The target was an RWD domain-containing protein from Entamoeba, possibly a single domain of it: MSVKKPRFAVLLEDCENGQHGNLTFVSYFLQNEDDTSLSNWNGEFLFKDGSSLSFTVKCPEQYPAEVPEVTFKKVPRCTSKIQFNRNTISPVCQICKDWLNIDYNKRNLDALFTLIHDNLK

The starting binder was a nanobody of 125 residues: QVQLQESGGGTVQPGGSLKLSCSAAPEGPLSRFFVGWFRQAPGQEREFVAGINAGDGNTYYADSVKGRFTISRDNAMNAVYLQMNSVKAEDTAVYYCAAYERVRVDGGYGLIPYWGQGTQVTVSS

This is the structural model for those sequences.
Amino acid sequence: MSVKKPRFAVLLEDCENGQHGNLTFVSYFLQNEDDTSLSNWNGEFLFKDGSSLSFTVKCPEQYPAEVPEVTFKKVPRCTSKIQFNRNTISPVCQICKDWLNIDYNKRNLDALFTLIHDNLK
Amino acid sequence: QVQLQESGGGTVQPGGSLKLSCSAAPEGPLSRFFVGWFRQAPGQEREFVAGINAGDGNTYYADSVKGRFTISRDNAMNAVYLQMNSVKAEDTAVYYCAAYERVRVDGGYGLIPYWGQGTQVTVSS
């Protein structure tokens, strides 16, 4: 528990979590067959009215010490806790700070998408 | 689709060495998969130990085993090995290998792990 998981182990868990569909409001998976780094993802938020919102994720070299880069196809309506630089969530916004405050070994994509989802309108 | 067979487990004294093997039939070449070693002690969650990437052979280690364990791949034998040196009591666990197959899904790719049945490593005097 006190030993930090290596980056690659967290990404393997992210793959399993995405495949198992633990979150009903989001679907996410790897972009490319050849990406052995497991760093580049596609996803969609799913809303109750049947609409969806597509995004991509780029996990940085220092993941999960640094927040993933999340870029939306269209900038969604959201609370002030999410700020955008163009279509990409700004790493200095409140939800990114909240994610970085999660215990290191519990930081993952499910946790990030939960924070984002809670702040979409 | 990939069936994995672990071997090499047993009892070893603290400070000793042990080599674990993970092999598959030739139709499932392990060089095409990320192959990882994981371990689980009773009452604990399974934890990542070491892994070797498909193709390029880049390796990854948990901090608890860095400098003591070495993962390697032998493509001719279609096997992945975990060399365990300077073993400690806390290394006692069932060790599993897993091969992660990349699979096409709608809109991208997922990874499906195939697990071996495990091999017991016991560090005791």

The site combined a helical face of the target (Phe8, Ala9, Leu12, Cys15, Glu16, Gln19), strand residues Phe29, Leu30 and Asn42, and loop residues Pro6, Gln31 to Glu33, Thr36 and Leu38. The nanobody met the helix with all three CDR loops and its framework Phe48, while CDR3 also reached the strands. Numbering is sequential along each chain, not by an antibody scheme. Every structure and binding outcome described here was computed, not measured.

The first variant changed the binder's tyrosine 109 to asparagine and leucine 111 to valine, both in CDR3. Tyr109 had formed a backbone hydrogen bond with the target's Leu30 and lain along Gln31 to Glu33, while Leu111 touched Cys15 and Leu38. The predicted hold on the target was far weaker, and the starting nanobody remained the working design. No reliable pose emerged; shrinking both side chains may have removed too much contact surface.

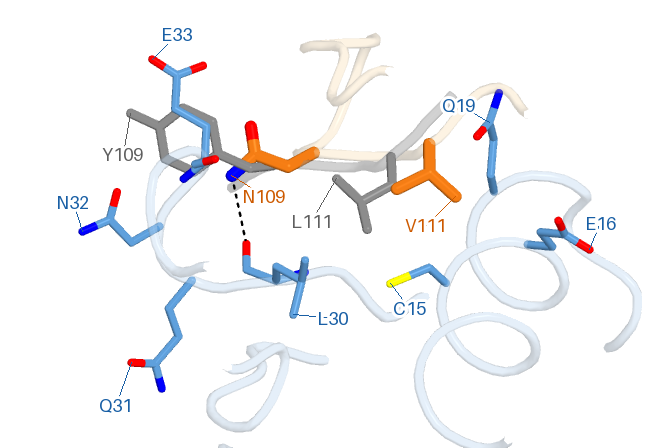
Tyrosine 109 to asparagine and leucine 111 to valine near the target's Cys15 and Leu30 to Glu33, with old side chains gray, new ones orange and target residues blue. Dashes in these pictures mark polar contacts in a single prediction; the text goes by what most predictions agree on, which may be fewer bonds.

Next came asparagine 53 to valine in CDR2 and aspartate 106 to proline in CDR3. Asn53 had hydrogen-bonded to the backbone of the target's Thr36, and Asp106 grazed Phe29. This variant was predicted to bind more strongly and became the working design. Val53 rested against Phe8 and Thr36, suggesting that nonpolar contact suited this spot. Pro106 still only grazed Phe29, though it may have stiffened the loop.

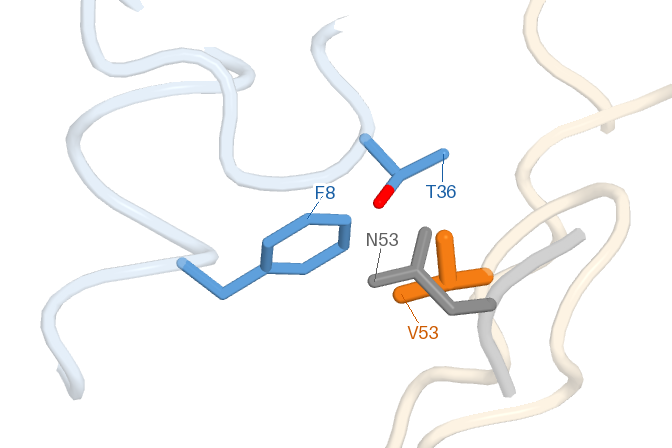
Asparagine 53 to valine beside the target's Phe8 and Thr36.

Arginine 102 to lysine was paired with glycine 110 to asparagine, both in CDR3. Arg102 had leaned on the target's Glu33, and Gly110 brushed Gln19. In simulations, the variant was predicted to bind about as favorably as the working design, and it was not kept. Asn110 hydrogen-bonded to Gln19, but Lys102 nearly lost Glu33 and the binder's Val53 left Phe8, so gains and losses may have cancelled.

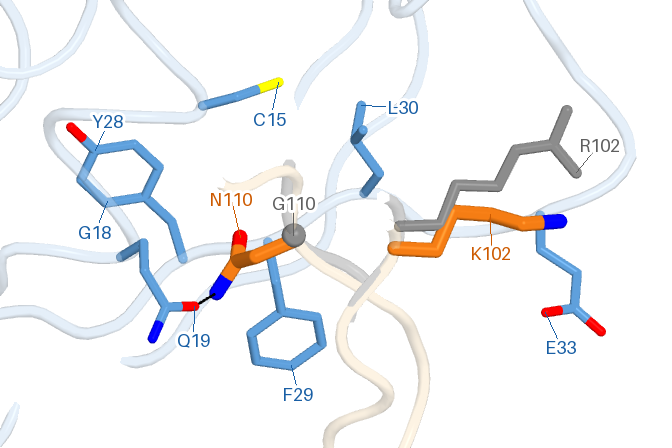
Glycine 110 to asparagine and arginine 102 to lysine near the target's Gln19 and Glu33.

Another variant changed tyrosine 60 to tryptophan in CDR2 and tyrosine 109 to arginine. Tyr60 had touched the target's Phe8, while Tyr109 held Leu30, Asn32 and Glu33. The computed outcome was a large loss of binding. No dependable pose was found, so the contacts offered no explanation.

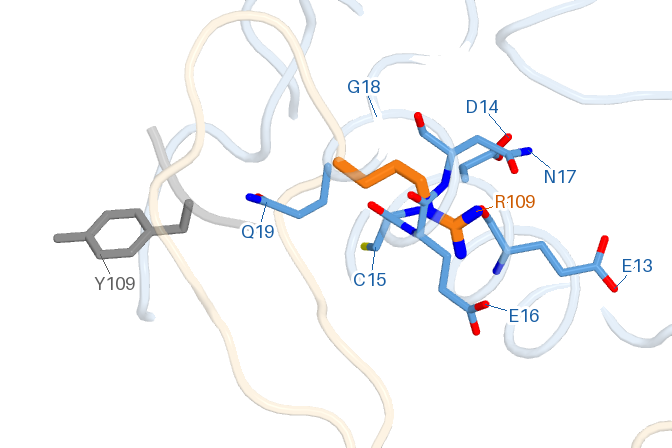
Tyrosine 109 to arginine, with the variant laid onto the earlier design's pose and the target's Glu13 to Gln19 drawn.

Glycine 107 to histidine, in CDR3, came with tyrosine 109 to serine. The backbone of Gly107 had hydrogen-bonded to the target's Asn42, and that of Tyr109 to Leu30. Against the working design, the pair was predicted to bind worse. Both bonds survived, His107 reached Phe29, Ser109 bonded to the Asn32 backbone, and the binder's Arg104 formed a salt bridge with Glu33. These additions perhaps could not replace the broad surface of the tyrosine ring.

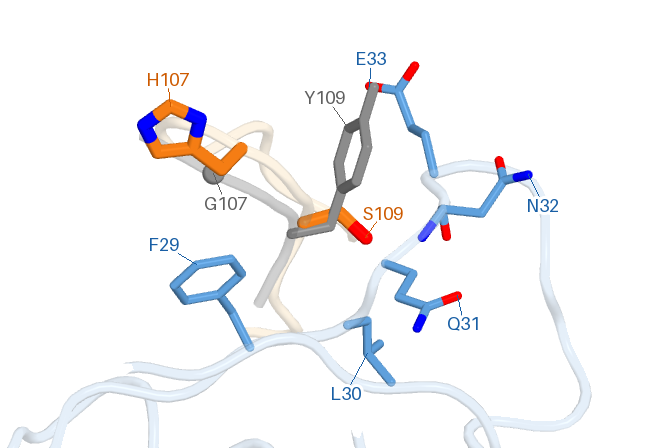
Tyrosine 109 to serine and glycine 107 to histidine beside the target's Phe29 to Glu33.

The next swaps were glycine 28 to serine in CDR1 and arginine 102 to methionine. Gly28 had made no lasting target contact, and Arg102 lay against Glu33. With these in place, the modelled target was engaged better, and both were carried forward. Ser28 remained out of contact, while Met102 touched Leu30 as well as Glu33. Methionine was the likelier contributor, its flexible, uncharged chain suiting the leucine, although it was not tested alone.

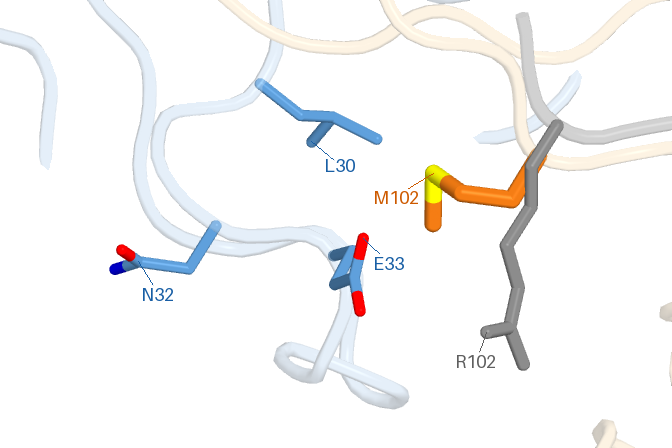
Arginine 102 to methionine near the target's Leu30, Asn32 and Glu33.

Phenylalanine 34 to isoleucine in CDR1 was combined with glycine 110 to alanine. Phe34 had spanned the target's Phe8, Thr36 and Leu38, whereas Gly110 only skimmed Gln19. The predicted hold was far stronger, and this became the working design. Ile34 touched only Phe8, but Ala110 reached Phe29 and the binder's Phe48 gained Leu12. A slimmer residue at 34 may have let the surfaces settle together, or the alanine methyl may have filled a gap.

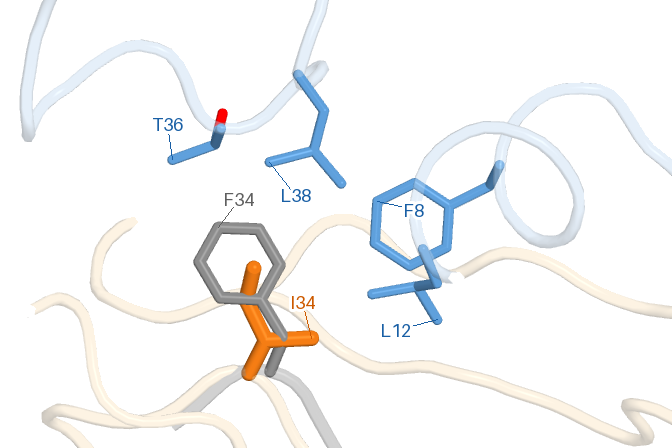
Phenylalanine 34 to isoleucine among the target's Phe8, Leu12, Thr36 and Leu38.

Proline 106 to serine accompanied leucine 111 to phenylalanine. Pro106 had been at the fringe of the target's Phe29, and Leu111 sat against Cys15 and Leu38. The variant was expected to bind less strongly than the working design. Ser106 made no steady contact. Phe111 added Leu30, but the binder's Met102 lost that same residue, suggesting that the ring displaced a useful neighbor.

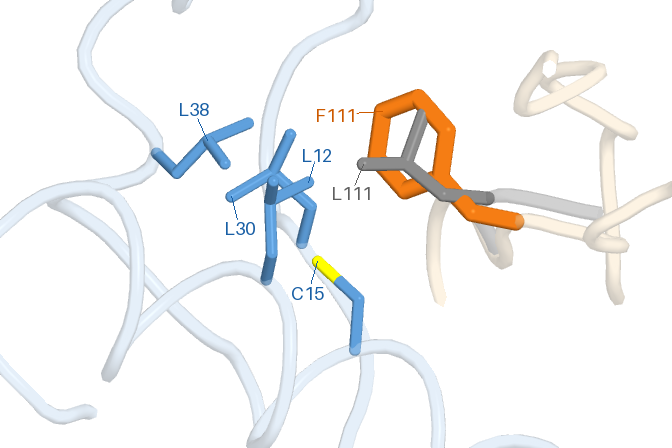
Leucine 111 to phenylalanine among the target's Leu12, Cys15, Leu30 and Leu38.

Glycine 55 to arginine in CDR2 and valine 103 to isoleucine in CDR3 altered positions without steady target contact. The modelled complex was about as favorable as before, and the working design stayed. Arg55 reached the target's Asp34 and the binder's Asp56 hydrogen-bonded to Thr36, while Ile103 remained out of contact. Such contacts at the rim probably competed with water and added little.

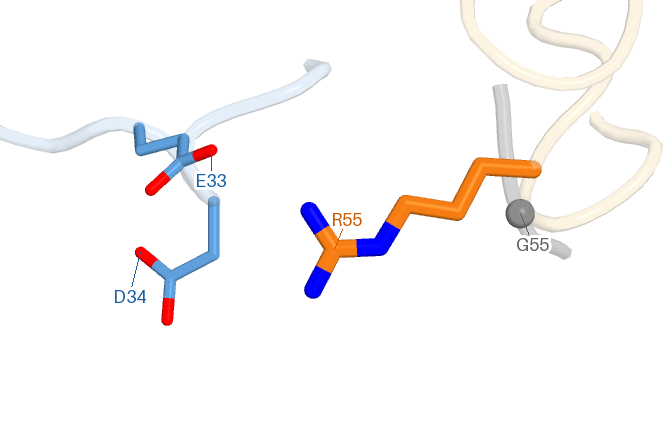
Glycine 55 to arginine near the target's Glu33 and Asp34.

Leucine 111 to phenylalanine returned, now with tyrosine 60 to asparagine. Leu111 had contacted the target's Cys15 and Leu38, and Tyr60 its Phe8. The predicted result was a loss of binding. Asn60 still touched Phe8, though with less surface to offer, and Phe111 again gained Leu30 as the binder's Met102 lost it. The repetition strengthened the suspicion of crowding at 111.

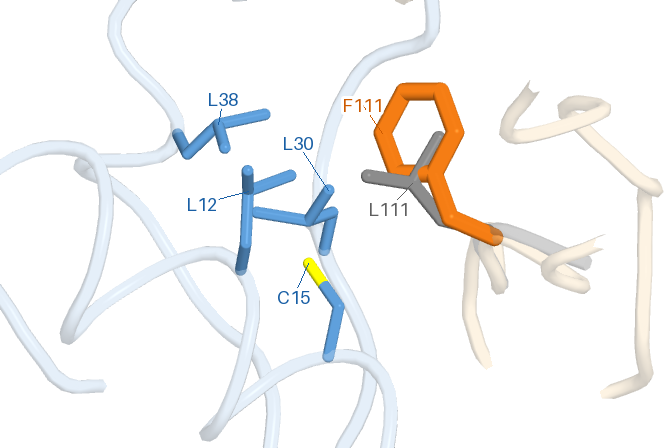
Leucine 111 to phenylalanine in this pairing, with the target's Leu12, Cys15, Leu30 and Leu38.

Valine 53 to leucine was tried with isoleucine 112 to proline in CDR3. Val53 had bridged the target's Phe8 and Thr36, and Ile112 lay against Gln19. Compared with the working design, the variant bound far worse in the prediction. Leu53 kept Phe8 but lost Thr36, and Pro112 still met Gln19. So modest a change in contacts hardly explained the drop; proline may have strained the loop backbone.

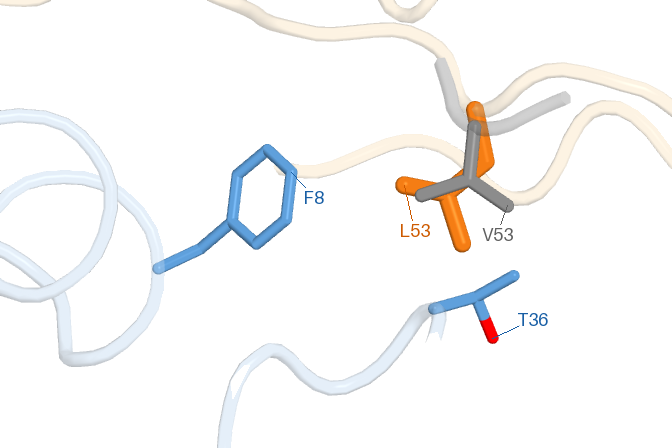
Valine 53 to leucine beside the target's Phe8 and Thr36.

Isoleucine 34 to methionine came with glycine 107 to isoleucine. Ile34 had touched the target's Phe8, and Gly107 bonded to Asn42 through its backbone. The target was predicted to be engaged about as well as before, and neither swap was kept. Met34 added Leu12, while Ile107 retained the bond and spread over Ser27, Phe29, Gly43 and Glu44. Both positions apparently tolerated these nonpolar chains, but wider contact brought no net benefit.

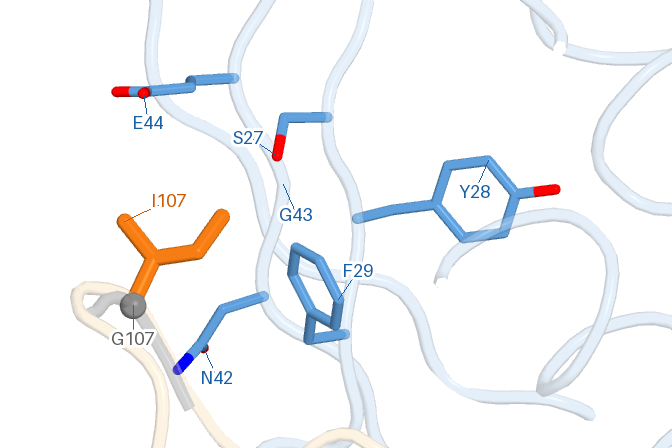
Glycine 107 to isoleucine near the target's Ser27 to Phe29 and Asn42 to Glu44.

Isoleucine 34 to lysine and tyrosine 60 to tryptophan replaced residues that both touched the target's Phe8. The computed hold was much weaker. Both new side chains still met Phe8, and Lys34 also reached Thr36 and Leu38, but the binder's Phe48 lost Leu12 and its Val53 lost Thr36. A charge in this oily patch, the bulkier ring, or both probably disturbed the fit.

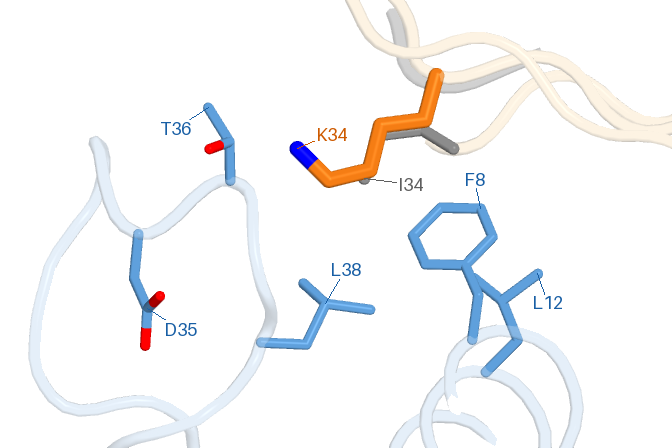
Isoleucine 34 to lysine among the target's Phe8, Leu12, Asp35, Thr36 and Leu38.

Tyrosine 109 to isoleucine was paired with leucine 111 to isoleucine. Tyr109 had run along the target's Leu30 to Glu33, and Leu111 met Cys15 and Leu38. The variant was predicted to bind less strongly than the working design. Ile109 kept the backbone bond but lost Gln31, and Ile111 traded Leu38 for Leu30. The binder's Met102 and Ile112 lost Leu30 and Gln19, respectively, despite a new salt bridge from its Arg104 to Glu33. Shape evidently mattered here beyond nonpolar character.

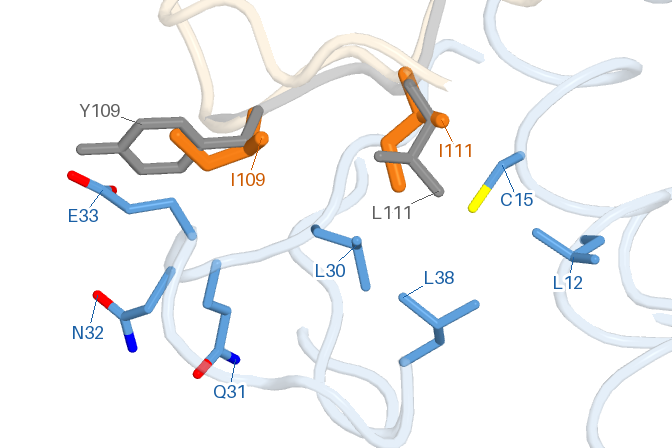
Tyrosine 109 to isoleucine and leucine 111 to isoleucine near the target's Cys15, Leu30 to Glu33 and Leu38.

Valine 53 to aspartate came with leucine 111 to asparagine. Val53 had touched the target's Phe8 and Thr36, and Leu111 its Cys15 and Leu38. In simulations, the variant was predicted to bind less favorably than the working design. Asp53 kept only Thr36 and Asn111 only Cys15, consistent with polar groups being poor partners for Phe8 and Leu38.

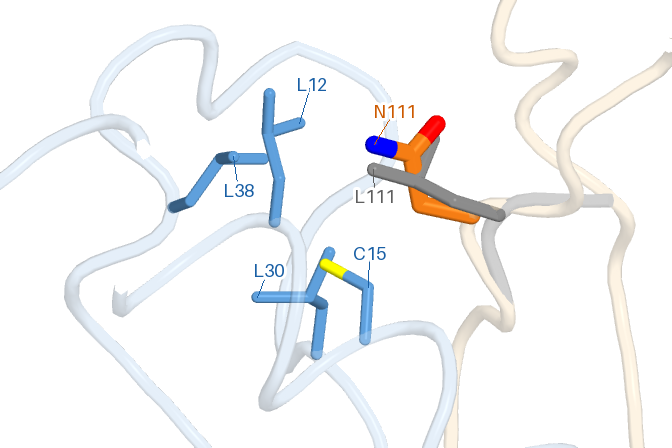
Leucine 111 to asparagine among the target's Leu12, Cys15, Leu30 and Leu38.

The best design overall carried Ser28, Ile34, Val53, Met102, Pro106 and Ala110. It had a confidently modelled interface and was predicted to bind far better than the starting nanobody: QVQLQESGGGTVQPGGSLKLSCSAAPESPLSRFIVGWFRQAPGQEREFVAGIVAGDGNTYYADSVKGRFTISRDNAMNAVYLQMNSVKAEDTAVYYCAAYEMVRVPGGYALIPYWGQGTQVTVSS

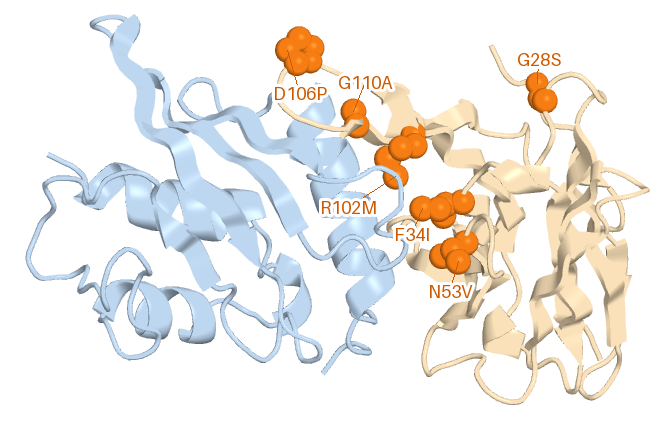
The whole final complex, with the target pale blue, the binder pale orange and side chains that differ from the start as orange spheres.

Because swaps came in pairs, the lesson for any one position remained an inference. The predictions favored a closely fitted nonpolar surface around the target's Phe8 and Leu12, supplied by the binder's Phe48, Tyr60, valine at 53 and isoleucine or methionine at 34. In CDR3 they favored Leu111 against Cys15 and Leu38, Met102 against Leu30, a small Ala110 against Phe29, and Tyr109 along Gln31 to Glu33. The best design also retained backbone hydrogen bonds from Gly107 to Asn42 and from Tyr109 to Leu30. Its Tyr100 and Pro113 against Glu16, and its Val105 against Phe29, were never varied, nor was Phe48.

The predictions argued against charge at 34 or 53, proline at 112, and replacing Tyr60, Tyr109 or Leu111, since every variant containing such a swap fared worse. They gave little reward for extra polar contacts at the rim, favoring side chains that fitted the target's nonpolar patches without displacing their neighbors.